# A helical minibinder against a fungal EthD domain

The starting design was an 84-residue helical minibinder, set against an EthD domain-containing protein from leotiomyceta. All the structures and binding effects described here, however plausible, were computed and never measured.

Target sequence: MTYTVTVLYPNEVEAKYNYEYYLSHHMPLVDKHWKKYNLQGWNVLKFGPGPTEDRIPYSFGCTLFFEDERAVKRAFEGPEAGDVLGDIENFSNKQPSFLFGEQIGTGGSVGGD

Starting design: MSKKEILSALMSEFINVLMRKFFEYKGSVSAEEFLRKVLESPEMQEVFRKLDEEFGDEAEELKEFFRMVIRILYESYDRKYENR

Computed backbone of the complex, before any changes:
């Protein structure tokens, strides 16, 4: 069962985010380090104007799609996790929120079946 | 309610506590003090208590996983701020 890690960065007026570093360095670093643990894909989403004082709780984030829960555990307990997690301060002055969970559904497949 | 859902919630709570401490201290205390503050924090102790409550005999394997992640982040902190 595909297992996911969603990482969301808060929408706060004092937040400072380097989106270029995130897209050009951090996410490639994650992909490079965790592909061997069966990281199968990821996306990056921006949810609105941020950082602002509006009611949207998060400004941007990613979801990582792993083969299964075991793959996520191997990635986080592996020697590369320190580099991945430690890199966050290079693009964010705010701690992200992490959400772990199973992918319980997906769409967009069209079957000729 | 399932053990898988409880585990997902605890993994989320665990990593969020750990990253909060990392961001709070990043370089302002020694790596050893960072480790001590993580392990002694009420929030982290609560995560470990919940593992025992929810998983009983299975909790020890999960605790070892959490301890490994803590050690990895401790070593990253040490490398980044103390042992240049």
């Amino acid at each position: 069962m595909t297992y996911t890690v969603t990482v969301l960065y808060p929408n706060e007026v004092e937040a400072k985010y380097n989106y270029e570093y995130y897209l050009s360095h951090h996410m490639p670093l994650v992909d490079k380090h965790w592909k061997k643990y069966n990281l199968q894909g990821w996306n990056v989403l921006k949810f609105g104007p941020g950082p602002t004082e509006d009611r949207i709780p998060y400004s941007f984030g990613c979801t990582l799609f792993f083969e299964d829960e075991r793959a996520v555990k191997r990635a986080f307990e592996g020697p590369e996790a320190g580099d991945v997690l430690g890199d966050i301060e290079n693009f964010s002055n705010k701690q992200p929120s992490f959400l772990f969970g199973e992918q319980i559904g997906t769409g967009g497949s069209v079957g000729g079946d | 309610m399932s053990k898988k859902e409880i585990l997902s919630a605890l993994m989320s709570e665990f990593i969020n506590v750990l990253m909060r401490k990392f961001f709070e201290y990043k370089g302002s205390v020694s790596a050893e003090e960072f480790l001590r503050k993580v392990l002694e924090s009420p929030e982290m102790q609560e995560v470990f208590r919940k593992l025992d409550e929810e998983f009983g005999d299975e909790a020890e394997e999960l605790k070892e996983f959490f301890r490994m992640v803590i050690r990895i982040l401790y070593e990253s902190y040490d490398r980044k701020y103390e042992n240049r």

Two binder helices made the contacts. Helix 1 lay along a target strand, with M11, I15 and M19 against a hydrophobic patch formed by target F76, L85, F98 and F100. S12 and N16 hydrogen-bonded to the strand's backbone, and F23 rested on the neighboring loop. Helix 4 met the target's helices, where binder R79 and K80 formed salt bridges with target D83 and E89.

## The target's loop and acidic rim

In trial 1, F23Y+M68K was likely an improvement. The phenylalanine had only packed against the target's loop region, whereas tyrosine also hydrogen-bonded to the backbone of target E89 and S92. On helix 4, lysine kept methionine's contact with target E77 and added a salt bridge. Binder F22 and K26 also reached target E89. Either substitution could have supplied the gain, and both entered the working design, the best so far and the basis for the next trial.

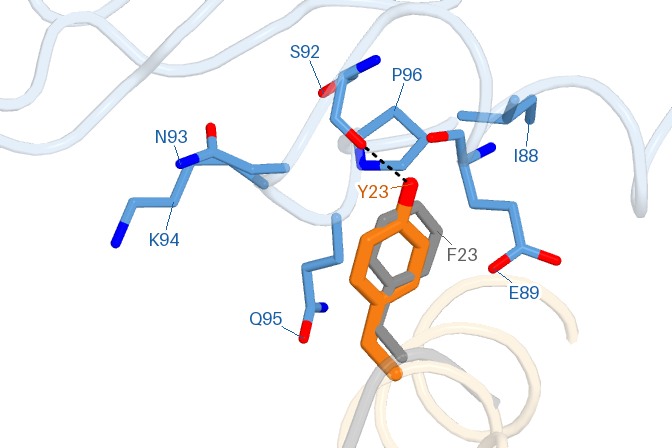
F23Y beside target E89, S92 and K94, with the old side chain gray, the new one orange and the target's residues blue. Here and below, any dashes link polar atoms that lie close in one sampled model; the text counts only contacts that most of the models share.

In trial 2, the modeled complex suggested that M11L+R79E loosened binding relative to the working design, which stayed as it was. Leucine touched target F100 just as methionine had. The charge reversal at 79, however, removed the salt bridge to target D83, a plausible cost on such an acidic surface.

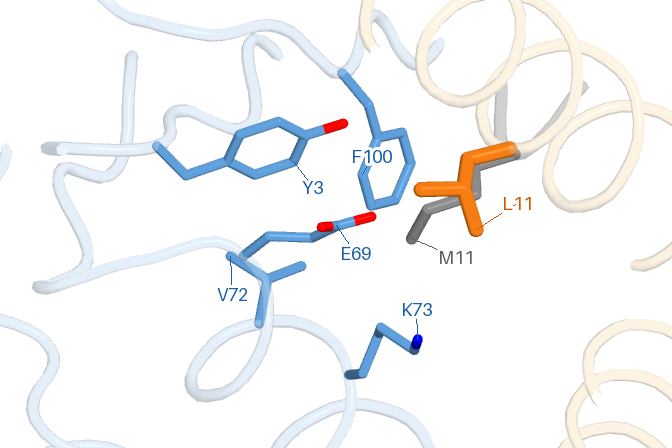
M11L near target Y3 and F100.

With Y23T+V69I+K80Q introduced in trial 3, predicted affinity fell sharply, and the set was dropped. Short threonine lost the tyrosine's whole hold on the target's loop, and glutamine gave up lysine's salt bridge to target E89, only grazing D83. Isoleucine extended valine's packing from target F76 to E77, which apparently could not compensate.

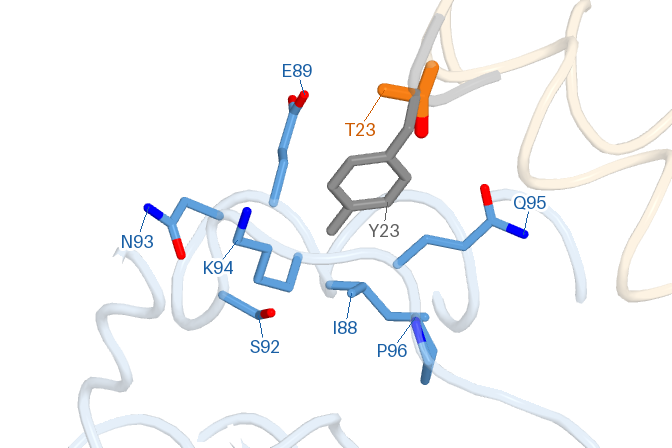
Y23T beside target E89 and the loop from S92 to P96.

In trial 4, R20E+F22G was likely a major setback and was discarded. Glutamate traded arginine's packing on target Q95 for a backbone hydrogen bond. Glycine lost the ring's contact with target E89, and binder Y23 lost its hydrogen bonds too. Glycine is a poor helix former, so it may have unsettled this end of helix 1.

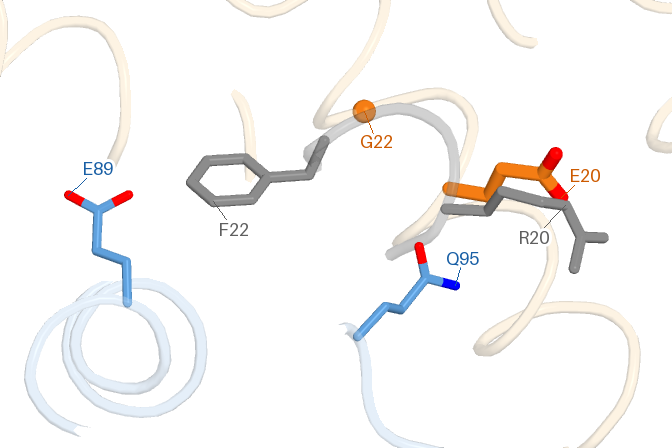
R20E+F22G with target Q95 and E89.

## The hydrophobic patch and its edges

For trial 5, the model indicated that S8A+I15L+I72N tightened binding, and all three were carried forward. Alanine gave up serine's hydrogen bond to target Y3 but stayed against F100. Leucine kept isoleucine's contacts with target F76, F98 and F100 and also reached L85. At 72, where isoleucine had only packed, asparagine hydrogen-bonded to the backbone of target F76, E77 and G78. An amide suits the exposed backbone at a helix end, though its share of the gain was not isolated.

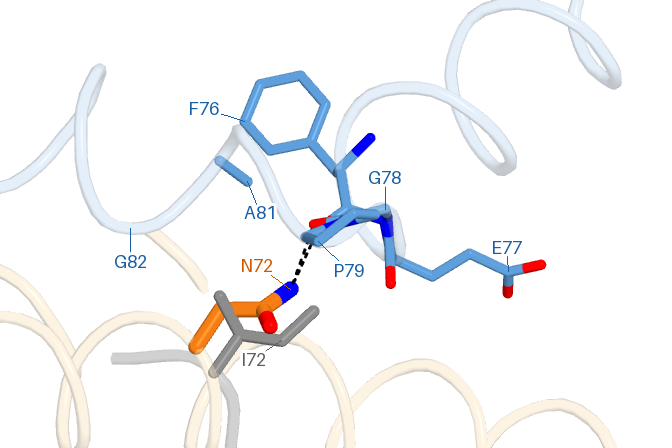
I72N beside target F76, E77, G78 and A81.

With F65Y+Y81W in trial 6, computed affinity dropped steeply, so neither was kept. Tyrosine at 65 gained a hydrogen bond to the backbone of target K73 but lost phenylalanine's packing on F76. Tryptophan at 81 lost the hydrogen bond to target E89. Binder N72 and S76 each shed a backbone bond as well, hinting that helix 4 sat less well.

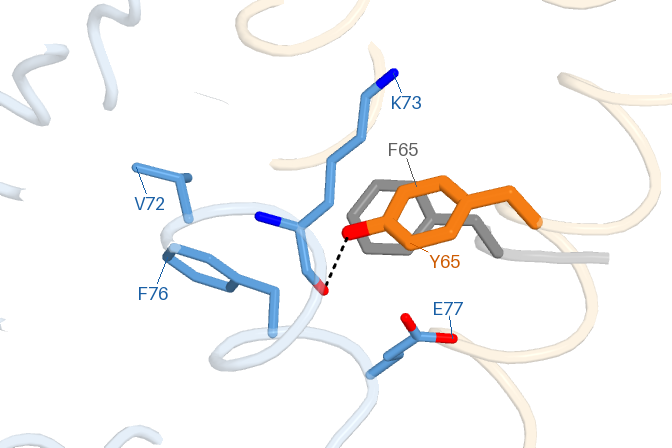
F65Y near target K73, F76 and E77.

In trial 7, M19L+V69F+K80N was probably a large step backward and was set aside. Leucine preserved the contacts with target L85 and F98, and phenylalanine still touched F76, but asparagine lost the salt bridge to target E89. Binder S12 and N16 also let go of the strand's backbone. The missing charge or the added bulk at 69 could have been responsible.

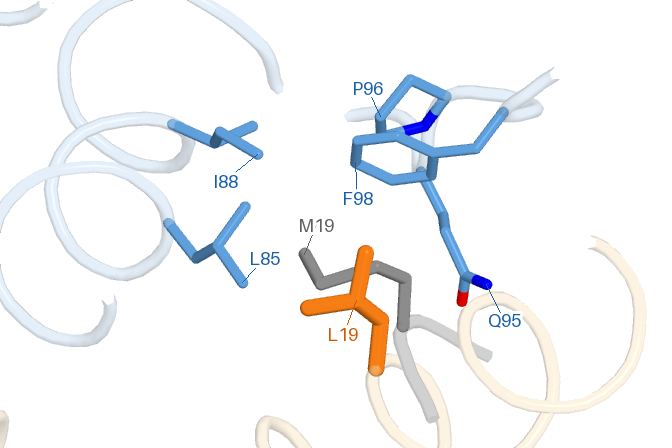
M19L near target L85, Q95 and F98.

The model for trial 8 suggested that S12M+L15Y weakened binding greatly, and the working design stood. Methionine packed on target F98 and L99 but could not reproduce serine's hydrogen bond to the F100 backbone. Tyrosine lost leucine's contact with target L85 and brought a hydroxyl into a greasy patch, where it may have been poorly accommodated.

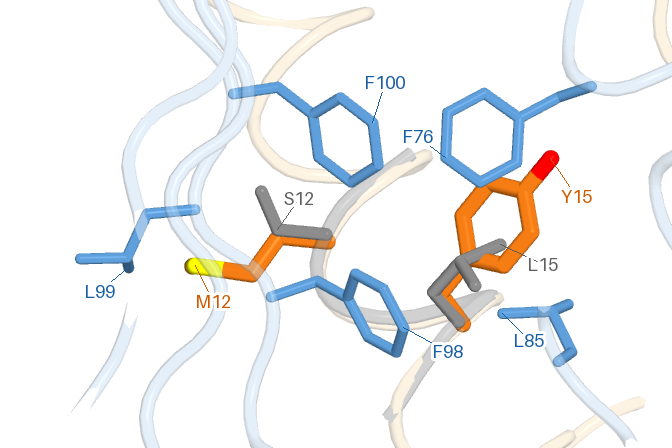
S12M+L15Y with target F76, L85, F98, L99 and F100.

## The flanks of helices 1 and 4

With R20Y+K68R in trial 9, predicted affinity declined, and the pair was dropped. Tyrosine kept the packing on target Q95 and added a backbone hydrogen bond. Arginine formed a salt bridge to target E77, which lysine by then only packed against. Binder K80 lost its packing on target E89, but the contacts did not really explain the decline.

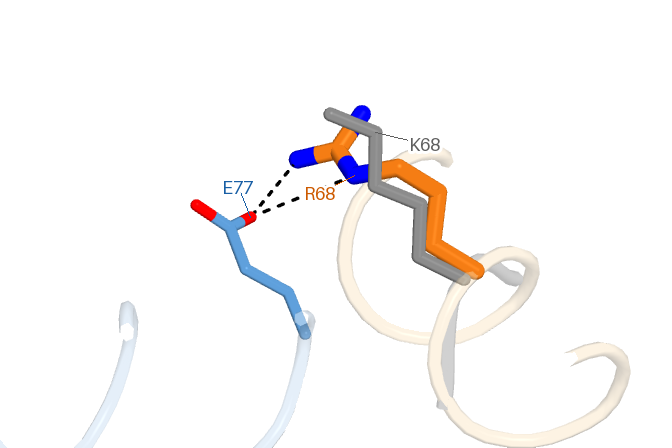
K68R beside target E77.

In trial 10, A8D+E61W was likely a wash and was not adopted. Aspartate added a hydrogen bond to target Y3 but placed its negative charge near target E69, so attraction and repulsion may have canceled. Position 61 made no steady target contact with either side chain.

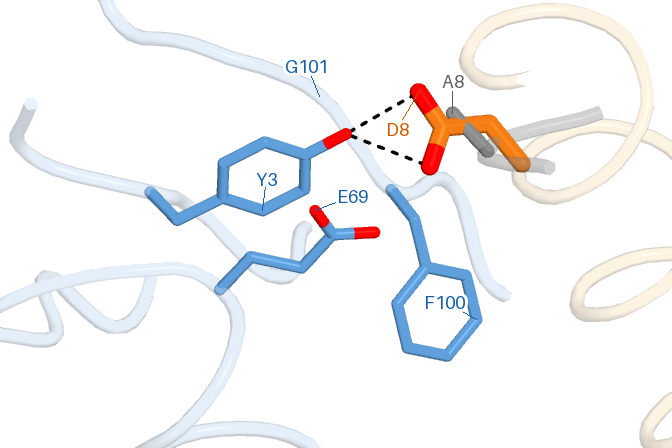
A8D near target Y3, E69 and F100.

In trial 11, the modeled complex suggested that M11H+N72R left binding about the same, so the working design remained. Histidine touched target F100 as methionine had. Arginine lost asparagine's bond to target F76 but kept those to the E77 and G78 backbone, and added packing on G78 and P79. Either polar side chain seemed able to serve there.

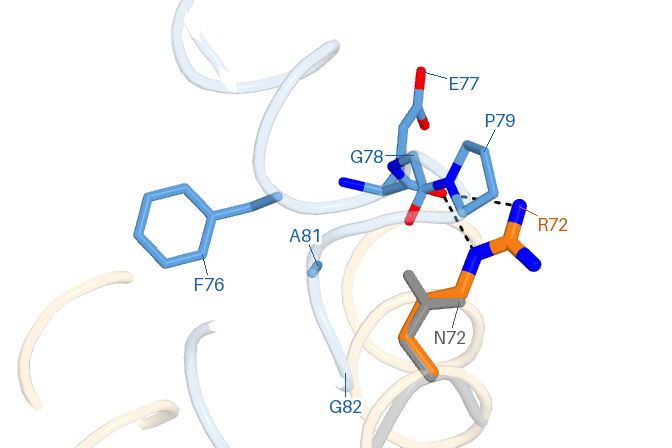
N72R beside target E77, G78, P79 and A81.

## The center of the interface

With L15F+E61R+F65V in trial 12, predicted affinity held steady, and none was retained. Phenylalanine at 15 touched the same hydrophobic residues as leucine, suggesting that the patch had room for a nonpolar ring. Valine at 65 lost target K73 and F76, keeping only E77, while position 61 again stayed clear of the target.

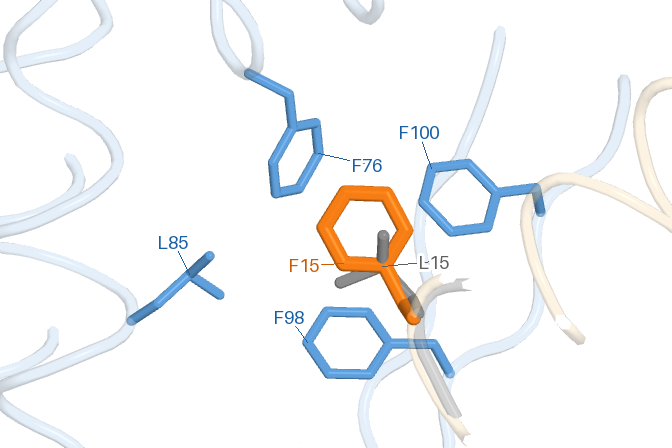
L15F among target F76, L85, F98 and F100.

In trial 13, S12V+M19Q+R20N was likely a severe setback and was rejected. The binder could no longer be placed reliably, so there were no new contacts to read. Valine lacked the hydroxyl that had bonded to target F100, glutamine put a polar group where methionine had met L85 and F98, and asparagine shortened the side chain facing Q95. Any of these could have contributed.

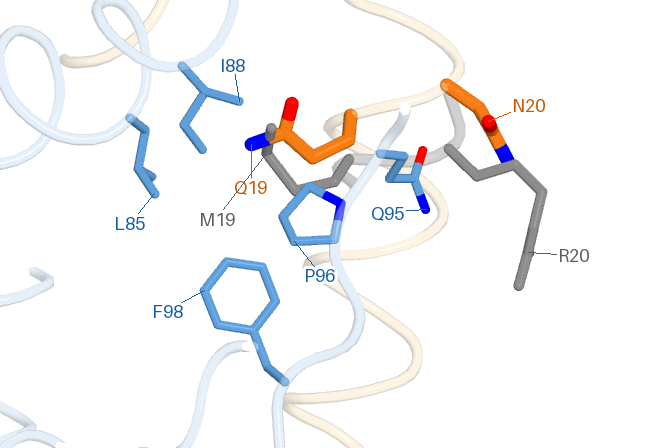
M19Q+R20N with target L85, Q95 and F98.

For trial 14, the model pointed to much weaker binding with K4R+L15K, which was also discarded. Again the binder's position was uncertain. Arginine preserved the charge that had paired with target E102, so the likelier cause was lysine at 15, where binding as before would have buried a charge among hydrophobic side chains.

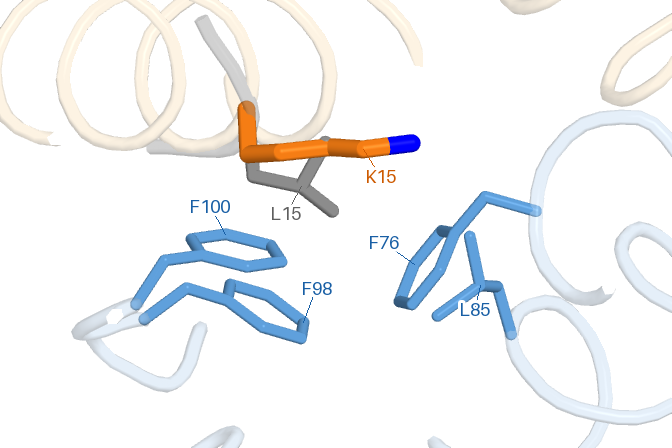
L15K with target F76, L85, F98 and F100.

## The aromatic end of helix 1 and the strand edge

With Y23F+S41D in trial 15, computed affinity barely moved, and the working design was unchanged. Phenylalanine lost tyrosine's hydrogen bonds but kept its packing and added target I88. Position 41, in a binder loop, made no steady contact before or after. The ring at 23 therefore seemed to matter more than its hydroxyl.

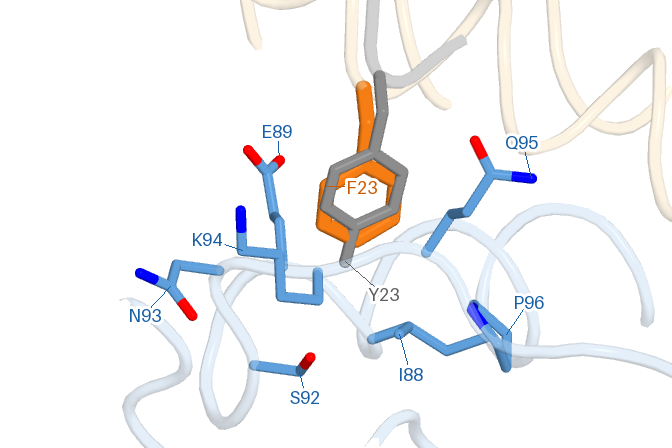
Y23F beside target I88, E89, N93, K94 and Q95.

In trial 16, F14M+F22Y was likely a step forward, and both joined the working design. Tyrosine kept phenylalanine's packing on target E89 and added a hydrogen bond to it, as suits a hydroxyl beside a carboxylate. Position 14 had no steady target contact in either form, although an effect through the binder's own fold could not be excluded.

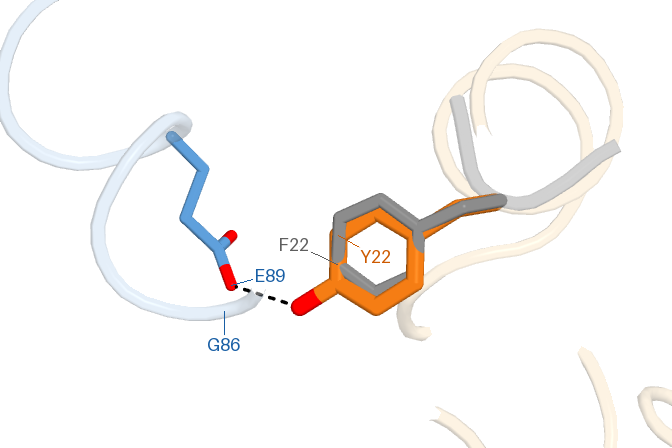
F22Y near target G86 and E89.

In trial 17, the modeled complex suggested that S12T+L62F loosened binding, and neither was kept. Threonine bonded to the backbone of target F98 instead of F100, and binder L15 lost target L85. Phenylalanine at 62 lost leucine's faint contact with target K73. Threonine's extra methyl may have altered the fit against the strand.

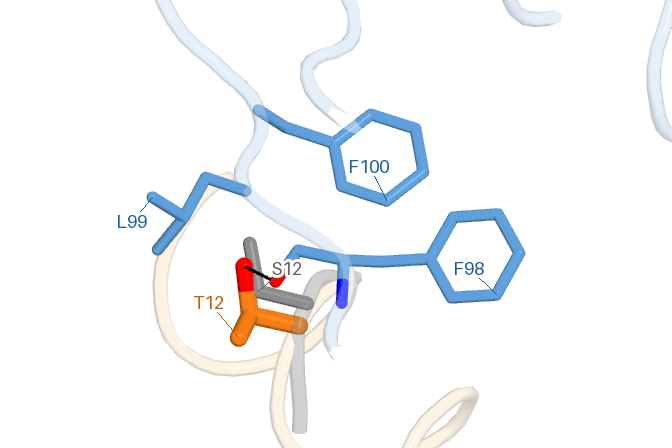
S12T beside target F98, L99 and F100.

With Y23F+V69T in trial 18, predicted affinity was essentially level, and the pair was not taken up. Phenylalanine again gave up the hydrogen bonds while retaining the loop packing. Threonine, similar in size to valine, stayed against target F76 and added a bond to its backbone, with no evident net benefit.

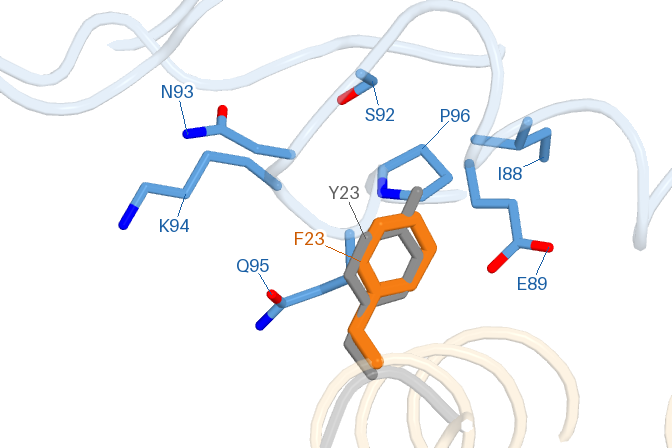
Y23F beside target I88, E89 and the loop from S92 to P96.

## The whole interface

The best design overall came from trial 16 and carried S8A+F14M+I15L+F22Y+F23Y+M68K+I72N. It was predicted to bind far better than the start, with a confidently modeled interface.

Final design: MSKKEILAALMSEMLNVLMRKYYEYKGSVSAEEFLRKVLESPEMQEVFRKLDEEFGDEAEELKEFFRKVIRNLYESYDRKYENR

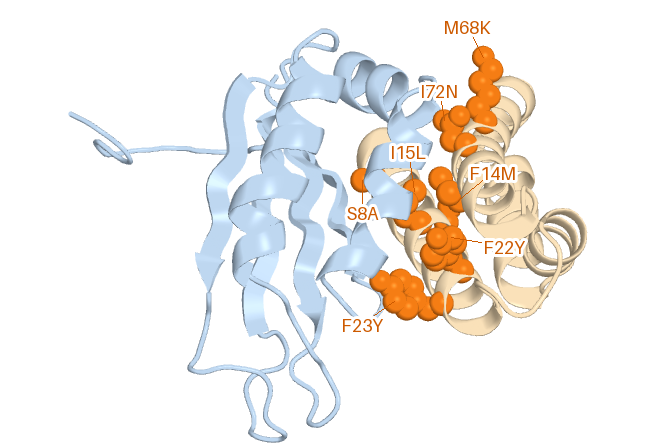
The final complex, with the target pale blue, the binder pale orange and the side chains that differ from the start shown as orange spheres.

Since substitutions came in groups, the preferences at single positions remained inferences. The predictions favored a nonpolar center, with leucine or phenylalanine at binder position 15 and methionine at 19 covering target F76, L85, F98 and F100. Beside it, they favored a small serine at 12 which, with N16, bonded to the strand's backbone. Against the target's loop and E89, they favored tyrosine at 22 and either tyrosine or phenylalanine at 23.

Along helix 4, the predictions favored a compact side chain at 69, asparagine or arginine at 72 for the target's exposed backbone, and K68, R79, K80 and Y81 facing the acidic target residues E77, D83 and E89. They argued against charged or polar groups in the hydrophobic center, anything larger than serine at 12, removing the rings at 22 or 23, and giving up the positive charges at 79 or 80.